Client: The target is the FBD domain-containing protein from Helianthus annuus.

Target sequence: MMIVRIWFTQAFNRIHDFNMPVFPNLIDFYIGLDVFRGWSMLPTFFNKMPNLEHITFLDGFLRFPHAQHTFTMRWNPPVEVPPCLRFKMKKIIIVNRETITPKELKLIRYLLKHANHLEILTMNAHKIDPKRREQVLKFYRASKSCQIEFV

Starting nanobody: QVQLVESGGGLVQAGGSLRLSCAASGRTSSISTMGWFRQAQGKEREFVATIILLLGMTYYTNSVKGRFTISRDDATNTVYLQMNSLKPEDTAIYYCAAIVSRDGMLTPDPEDYDYWGQGTQVTVSS

Predicted structure:
């Protein structure tokens, strides 16, 4: 089990040649991601954690989603689906959500489409717009047994 | 608090190698990030390398990529800078620095670092 919150200063917003080791035995990962780079790092984390079965987003998909500065954050799917999504991922938990943005819908759609063994996706959110909830429930699920919960 | 002590500096010929060590003591469990900076005579302190300890995620300034390696020893609370293929322009005082935070922060900015060592001199002769 690993619990980490990461942010990158603006000096590093465009730098992509970070290095980190592979974690072949990591099953449970808890992460907080910042609004500047967080989603762009997800494919790297997944690829370095090939046997990952559970991921928890501690601060929603975006830390500080209401920040008063210009973002270019968007989900850009990787060319190849990370092995842990294809073969191992069973549980995805998103904590402390106020709402679901259109950009977050694209990431949720990607995860549901490609996580072939996903058993549950849980969103701990108090104020999800019913329309956004309905959109998520209608997304294609690669995993036949996948449950989606709003708690 | 946190204390940082560098060692391993000295005089070496161009093309040689040195390994710097930074031993951390005190409340070391709260250190999230460590880095190496250097200051040549008459110049501003510049970023060399950084590591997020928990992830082993590293970044290097361009002039040292492929020659320097930052690493850590979990058992001894020590971070290393292995310096290979040294050049006269690597001559500087090398400083170890640490960030105390719950968040892993990658930054080249010395103002983001909370604690600093005293520095160790590295001199590379022709």
């Amino acid at each position: 089990m690993m619990i980490v919150r990461i942010w990158f200063t603006q000096a590093f917003n465009r730098i992509h040649d970070f290095n980190m080791p592979v974690f072949p035995n990591l099953i449970d990962f808890y992460i907080g991601l910042d609004v500047f780079r967080g989603w762009s790092m997800l494919p790297t984390f997944f690829n370095k954690m090939p046997n990952l079965e559970h991921i928890t987003f501690l601060d929603g998909f975006l830390r500080f989603p209401h920040a008063q500065h210009t973002f270019t954050m968007r989900w850009n799917p990787p060319v190849e689906v990370p092995p842990c999504l294809r073969f191992k991922m069973k549980k995805i938990i998103i904590v402390n959500r106020e709402t679901i943005t259109p950009k977050e819908l694209k990431l949720i759609r990607y995860l549901l489409k490609h996580a072939n063994h996903l058993e549950i996706l849980t969103m701990n959110a108090h104020k999800i717009d019913p329309k956004r909830r309905e959109q998520v429930l209608k997304f294609y699920r690669a995993s036949k047994s996948c449950q989606i919960e709003f708690v | 608090q946190v204390q940082l002590v560098e060692s391993g500096g000295g005089l070496v010929q161009a093309g040689g190698s040195l390994r710097l060590s930074c031993a951390a003591s005190g409340r070391t469990s709260s250190i999230s990030t460590m880095g190496w900076f250097r200051q040549a005579q008459g110049k501003e302190r510049e970023f060399v390398a950084t590591i997020i300890l928990l992830l082993g995620m590293t970044y290097y300034t361009n002039s040292v990529k492929g020659r320097f390696t930052i690493s850590r020893d979990d058992a001894t609370n020590t971070v290393y800078l292995q310096m290979n293929s040294l050049k006269p322009e690597d001559t500087a005082i090398y400083y170890c620095a640490a960030i105390v935070s719950r968040d892993g922060m990658l930054t080249p900015d010395p103002e983001d670092y909370d604690y600093w060592g005293q520095g160790t001199q590295v001199t590379v002769s022709s």

Consultant: All structures and binding changes here are computed predictions, not measurements.

Client: What does Leu54Tyr do in the nanobody's CDR2?

Consultant: It ranks lower than the start, which remains the working design. Leu54 rests against target Met2 and Val4. The mutant has no reliable pose, so crowding by the larger tyrosine is only a guess.

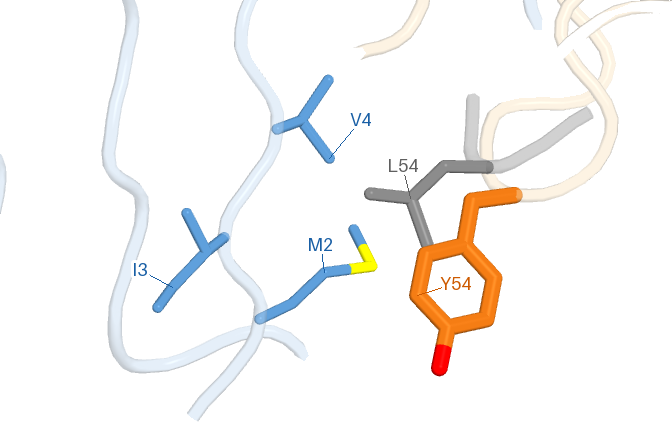
Leu54Tyr, with the old side chain gray, the new one orange, and target Met2, Ile3 and Val4 blue. Each close-up shows one of several predicted models, with close polar atoms joined by dashes; the text counts only contacts that most of the models share.

Client: What about Met57Asp+Thr58Gly, in the same loop?

Consultant: Computed binding drops sharply. Met57 nestles among target Phe8, Phe18, Met20 and Phe45, while Thr58 pairs backbones with target Asn19. The mutant's placement is uncertain, but burying a charge is probably costly, and glycine may loosen the loop.

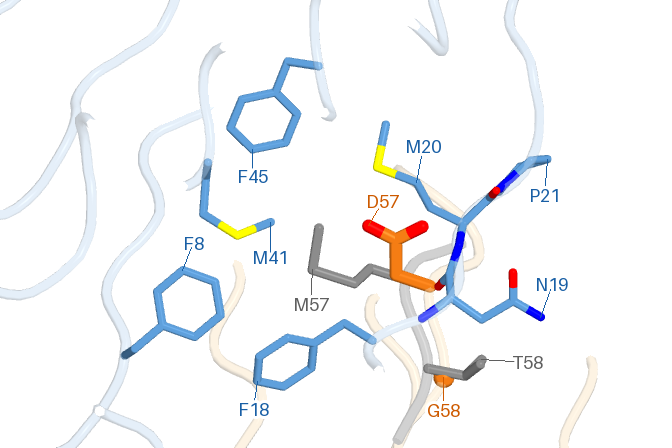
Met57Asp+Thr58Gly overlaid on the earlier pose, with target Phe8, Phe18, Asn19 and Met20.

Client: And Thr107Ser in CDR3?

Consultant: It is predicted to be tolerated, without benefit, and isn't kept. Either side chain only grazes target Thr9 and Phe12, so the methyl seems dispensable.

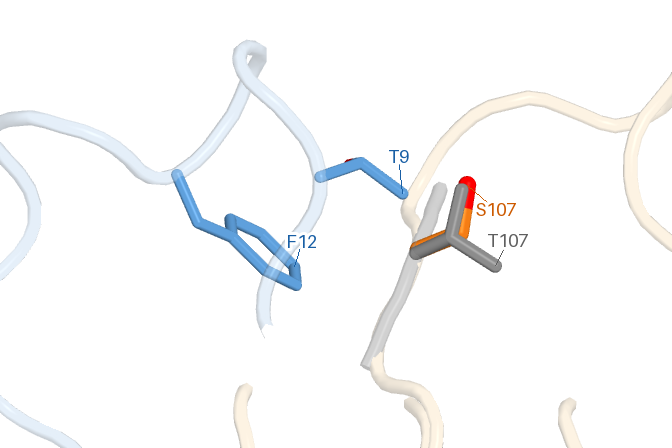
Thr107Ser beside target Thr9 and Phe12.

Client: How does Tyr59Arg+Gly104Asp fare, spanning both loops?

Consultant: It ranks far lower. Tyr59 lies against target Phe12, Ile15 and Phe18, and Gly104 forms backbone hydrogen bonds with the target strand at Arg5 and Trp7. Charges may suit these sites poorly, though there is no dependable pose to check.

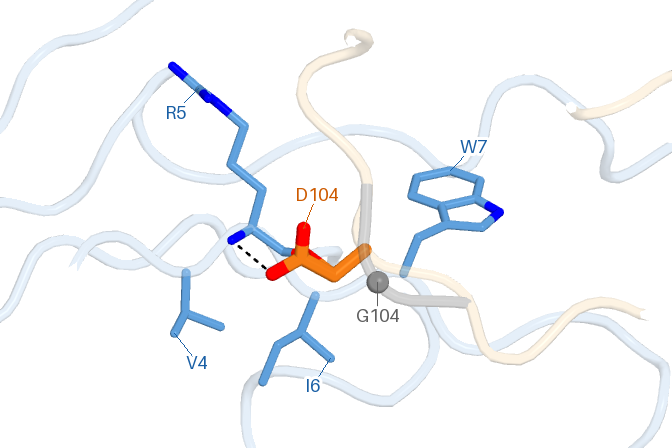
Gly104Asp along target Val4 to Trp7.

Client: Met57Gln+Thr107Ser?

Consultant: This mutant is predicted to bind much more weakly and can't be placed reliably. Since Thr107Ser alone is neutral, Gln57 is the likely cause. Its amide is probably too polar for methionine's hydrophobic patch, even without a charge.

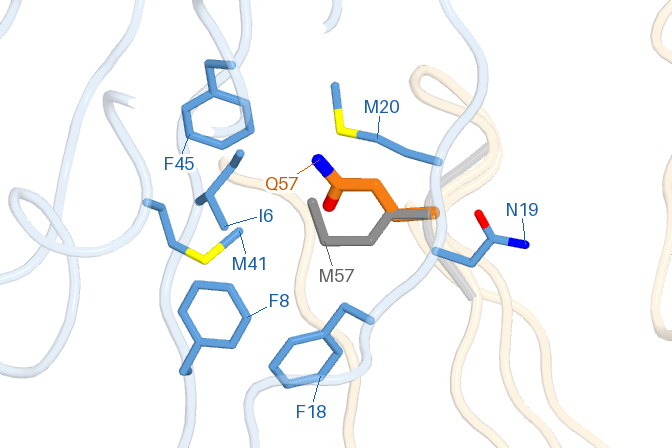
Met57Gln overlaid on the earlier pose, with target Phe8, Phe18, Met20 and Phe45.

Client: What happens with Leu106Val+Thr107Tyr in CDR3?

Consultant: Computed binding goes down steeply. Leu106 meets target Phe8, Phe12 and Phe18, whereas Thr107 is peripheral. Tyrosine might not fit there, but the new pose is uncertain and the two effects can't be separated.

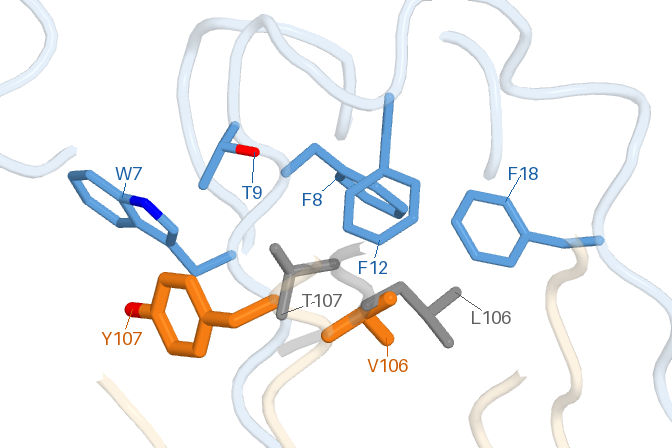
Leu106Val+Thr107Tyr near target Phe8, Thr9, Phe12 and Phe18.

Client: And Gly104Thr+Leu106Val?

Consultant: It ranks higher and becomes the working design. Thr104 keeps the backbone pairing and adds contact with target Ile6. Val106 retains the phenylalanine contacts, also reaches Ile6, and gains backbone hydrogen bonds with target Trp7 and Thr9. Both replacements are beta-branched, which may favor an extended loop alongside the target strand, though neither earns sole credit. Meanwhile, binder Leu55 trades target Val4 and Ile6 for Phe45, which binder Met57 releases.

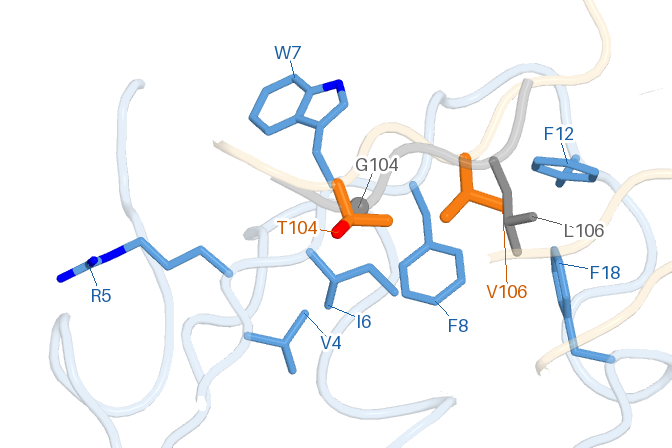
Gly104Thr+Leu106Val with target Arg5, Ile6, Trp7, Phe8 and Phe12.

Client: What about Pro108Thr, further along CDR3?

Consultant: It is predicted to be advantageous and is carried forward. Proline touches target Ala11 and Phe12; threonine keeps Phe12 and hydrogen-bonds to target Gln10. Binder Thr107 also gains a hydrogen bond to target Thr9. Threonine's hydroxyl and backbone NH, both absent in proline, plausibly suit this polar stretch.

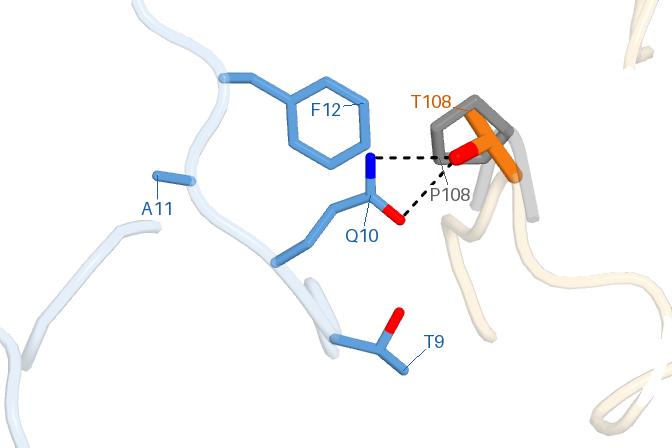
Pro108Thr beside target Thr9 to Phe12.

Client: How does Gly56Lys+Thr107Ser compare?

Consultant: It ranks about level, so the working design stands. In CDR2, Gly56 only skims the target, while Lys56 leans on target Pro21, to no evident benefit. Ser107 preserves the hydrogen bond to target Thr9, consistent with keeping a hydroxyl.

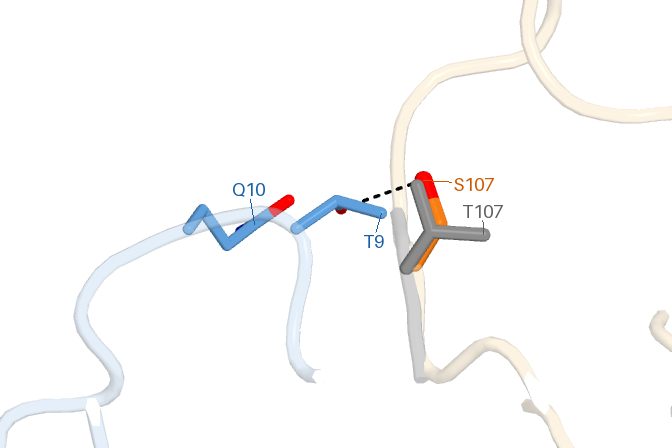
Thr107Ser near target Thr9 and Gln10.

Client: Met57Phe+Thr104Asn?

Consultant: That pair is predicted to be severely damaging. Met57 sits against target Phe18 and Met20, and Thr104 against target Ile6. A rigid ring may fit worse than flexible methionine, and asparagine lacks beta-branching, but no trustworthy pose supports either idea.

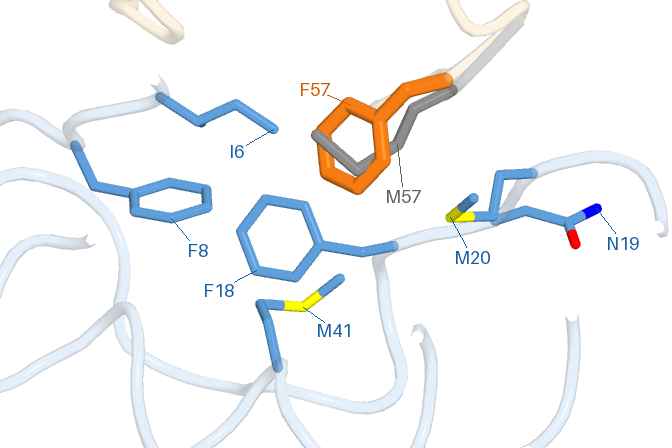
Met57Phe among target Ile6, Phe8, Phe18 and Met20.

Client: What does Asp103Tyr+Thr108Lys do in CDR3?

Consultant: Computed binding goes down. Asp103 only brushes target Arg5, whereas Tyr103 contacts target Arg5, Phe64 and Pro65. Lys108 exchanges the hydrogen bond with target Gln10 for one to the Ala11 backbone, and binder Thr107 loses its bond to target Thr9. Those losses may outweigh the added packing.

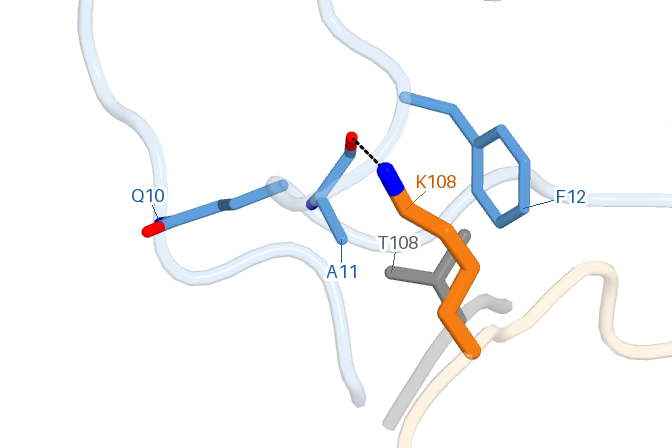
Thr108Lys beside target Gln10, Ala11 and Phe12.

Client: And Gly56Lys alone?

Consultant: Computed binding is essentially unchanged, and it isn't kept. Lysine again reaches target Pro21, a contact apparently worth little by itself.

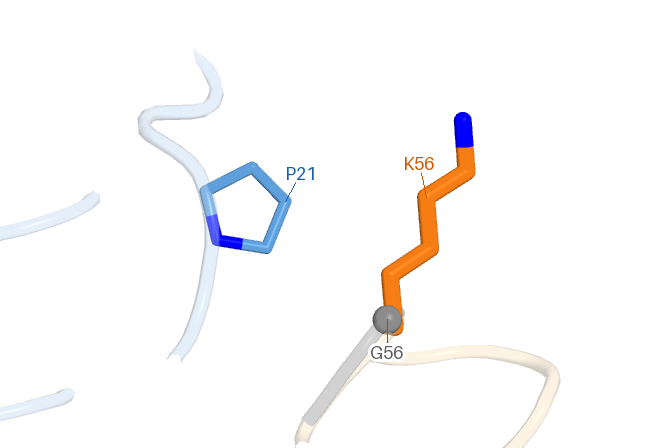
Gly56Lys beside target Pro21.

Client: How about Leu55Ala+Asp112Gly?

Consultant: The mutant ranks much lower, with no reliable placement. Leu55 bridges target Met2 and Phe45, while CDR3's Asp112 scarcely reaches target Thr9. Alanine probably leaves a hydrophobic gap, although glycine could also unsettle CDR3.

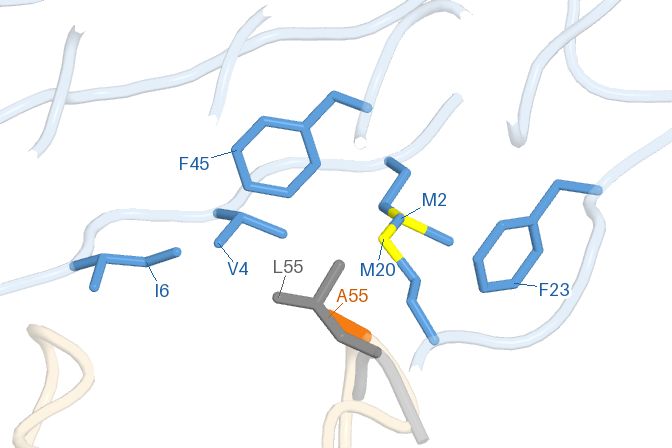
Leu55Ala with target Met2, Val4, Phe23 and Phe45.

Client: Tyr59Ser, in CDR2?

Consultant: It is predicted to be tolerated, with no gain, and isn't adopted. Tyr59 now covers target Phe12, Asp17 and Phe18; serine keeps only Phe12. Binder Val106 also loses target Phe18, and binder Thr108 switches its hydrogen bond from target Gln10 to Ala11. The contacts don't explain why this costs so little.

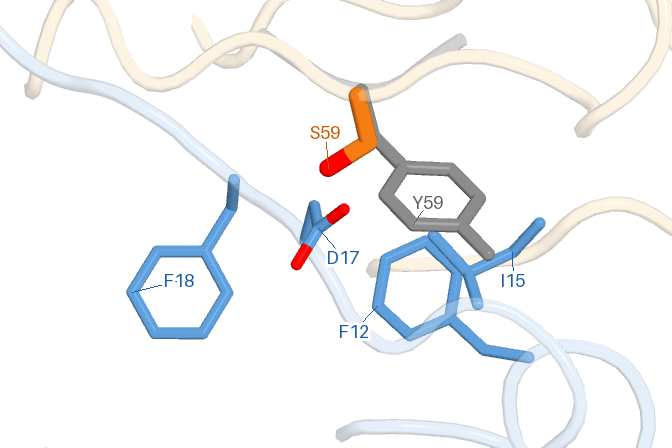
Tyr59Ser near target Phe12, Ile15, Asp17 and Phe18.

Client: What about Leu55Ile?

Consultant: It is predicted to bind more weakly. Isoleucine keeps target Met2 but misses Phe45, and binder Leu54 loses its own Met2 contact. The two side chains are equal in size, so shape seems to matter here.

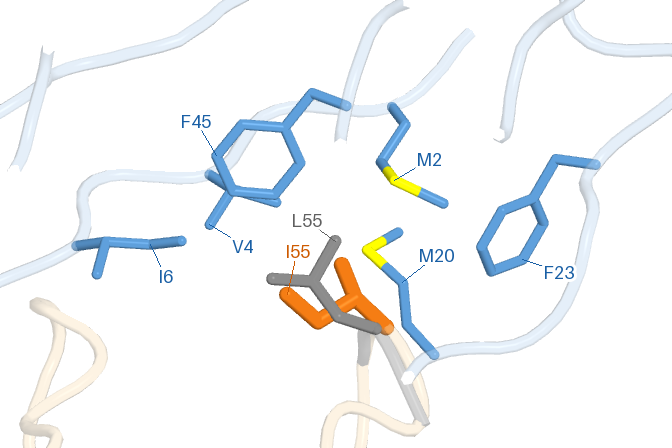
Leu55Ile with target Met2, Val4, Ile6 and Phe45.

Client: And Thr104Asn+Val106Leu?

Consultant: This ranks lower. Asn104 still pairs with target Arg5 and Trp7, but touches Val4 instead of Ile6. Leu106 keeps the phenylalanines yet loses target Ile6 and Thr9, and binder Thr107 loses Thr9 too. That fits the idea that beta-branching helps align CDR3 with the strand.

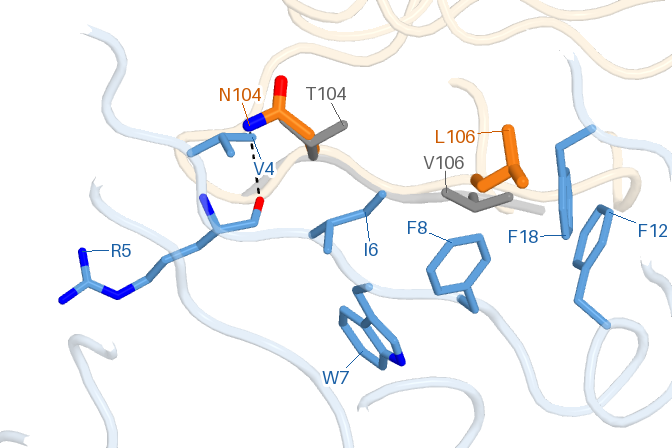
Thr104Asn+Val106Leu with target Val4 to Phe8, Phe12 and Phe18.

Client: How does Leu54Phe+Leu55Ile fare?

Consultant: Computed binding falls a long way. Phe54 still meets target Met2 and Val4, and Ile55 meets Met2 and Phase45, although binder Thr108 loses its hydrogen bond to target Gln10. These contacts hardly explain so large a drop. Leu55Ile alone costs less, suggesting that phenylalanine adds a penalty.

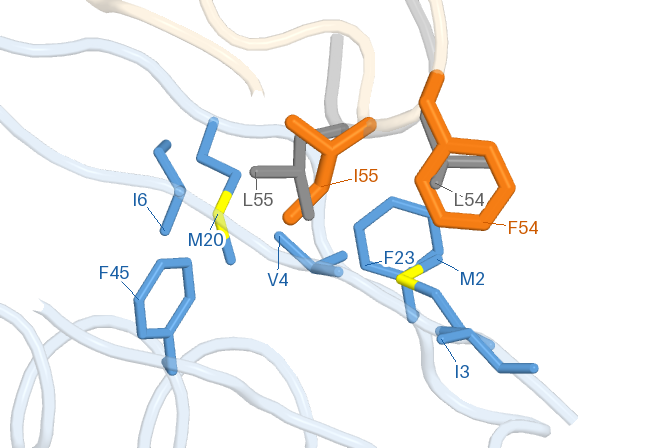
Leu54Phe+Leu55Ile near target Met2, Val4 and Phe45.

Client: Gly56Lys+Asp112Lys?

Consultant: It is predicted to bind more tightly and becomes the working design. Lys56 rests on target Pro21, Lys112 has no consistent target contact where aspartate grazed Thr9, and binder Thr104 loses target Ile6. Since Gly56Lys alone is neutral, the gain probably comes from Asp112Lys or the combination, for reasons the contacts don't reveal.

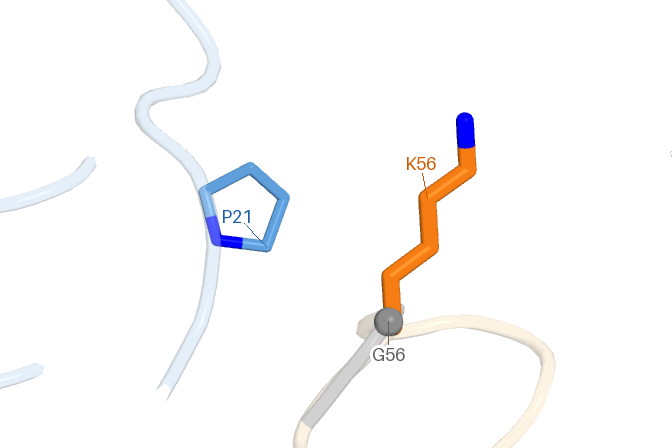
Gly56Lys next to target Pro21.

Client: Which design ranks highest overall?

Consultant: The one carrying Gly56Lys+Gly104Thr+Leu106Val+Pro108Thr+Asp112Lys. It ranks far above the start, with a confidently predicted interface.

Its sequence: QVQLVESGGGLVQAGGSLRLSCAASGRTSSISTMGWFRQAQGKEREFVATIILLLKMTYYTNSVKGRFTISRDDATNTVYLQMNSLKPEDTAIYYCAAIVSRDTMVTTDPEKYDYWGQGTQVTVSS

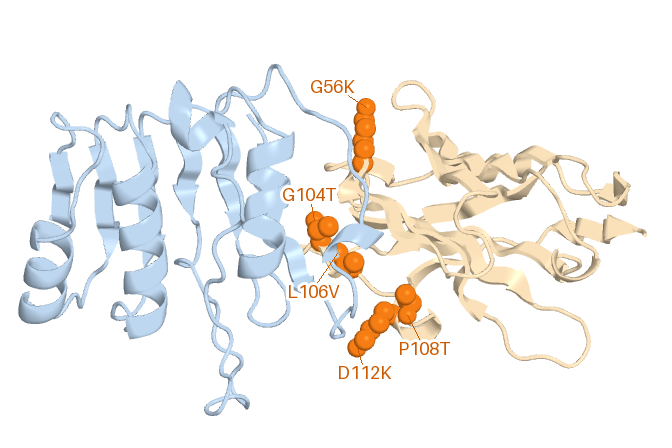
The final complex, with the target pale blue, the binder pale orange and side chains differing from the start as orange spheres.

Client: So what does this target want from a binder?

Consultant: The predictions favor a CDR3 that pairs backbones with target Arg5, Trp7 and Thr9. Beta-branched Thr104 and Val106 together suit that arrangement, with valine facing target Ile6, Phe8, Phe12 and Phe18. Small hydroxyl side chains at binder positions 107 and 108 serve target Thr9 and Gln10.

In CDR2, they favor leucines at 54 and 55 against the hydrophobic surface around target Met2 and Phe45, and methionine at 57 against target Phe18 and Met20. Binder position 59 tolerates serine, and lysines at 56 and 112 help as a pair.

They argue against aromatics at binder position 54, isoleucine at 55, and polar or charged residues at 57. Binder Ala55, Phe57, Arg59, Asp104, Asn104, Tyr107 and Lys108 also look risky, though each appears only alongside another replacement.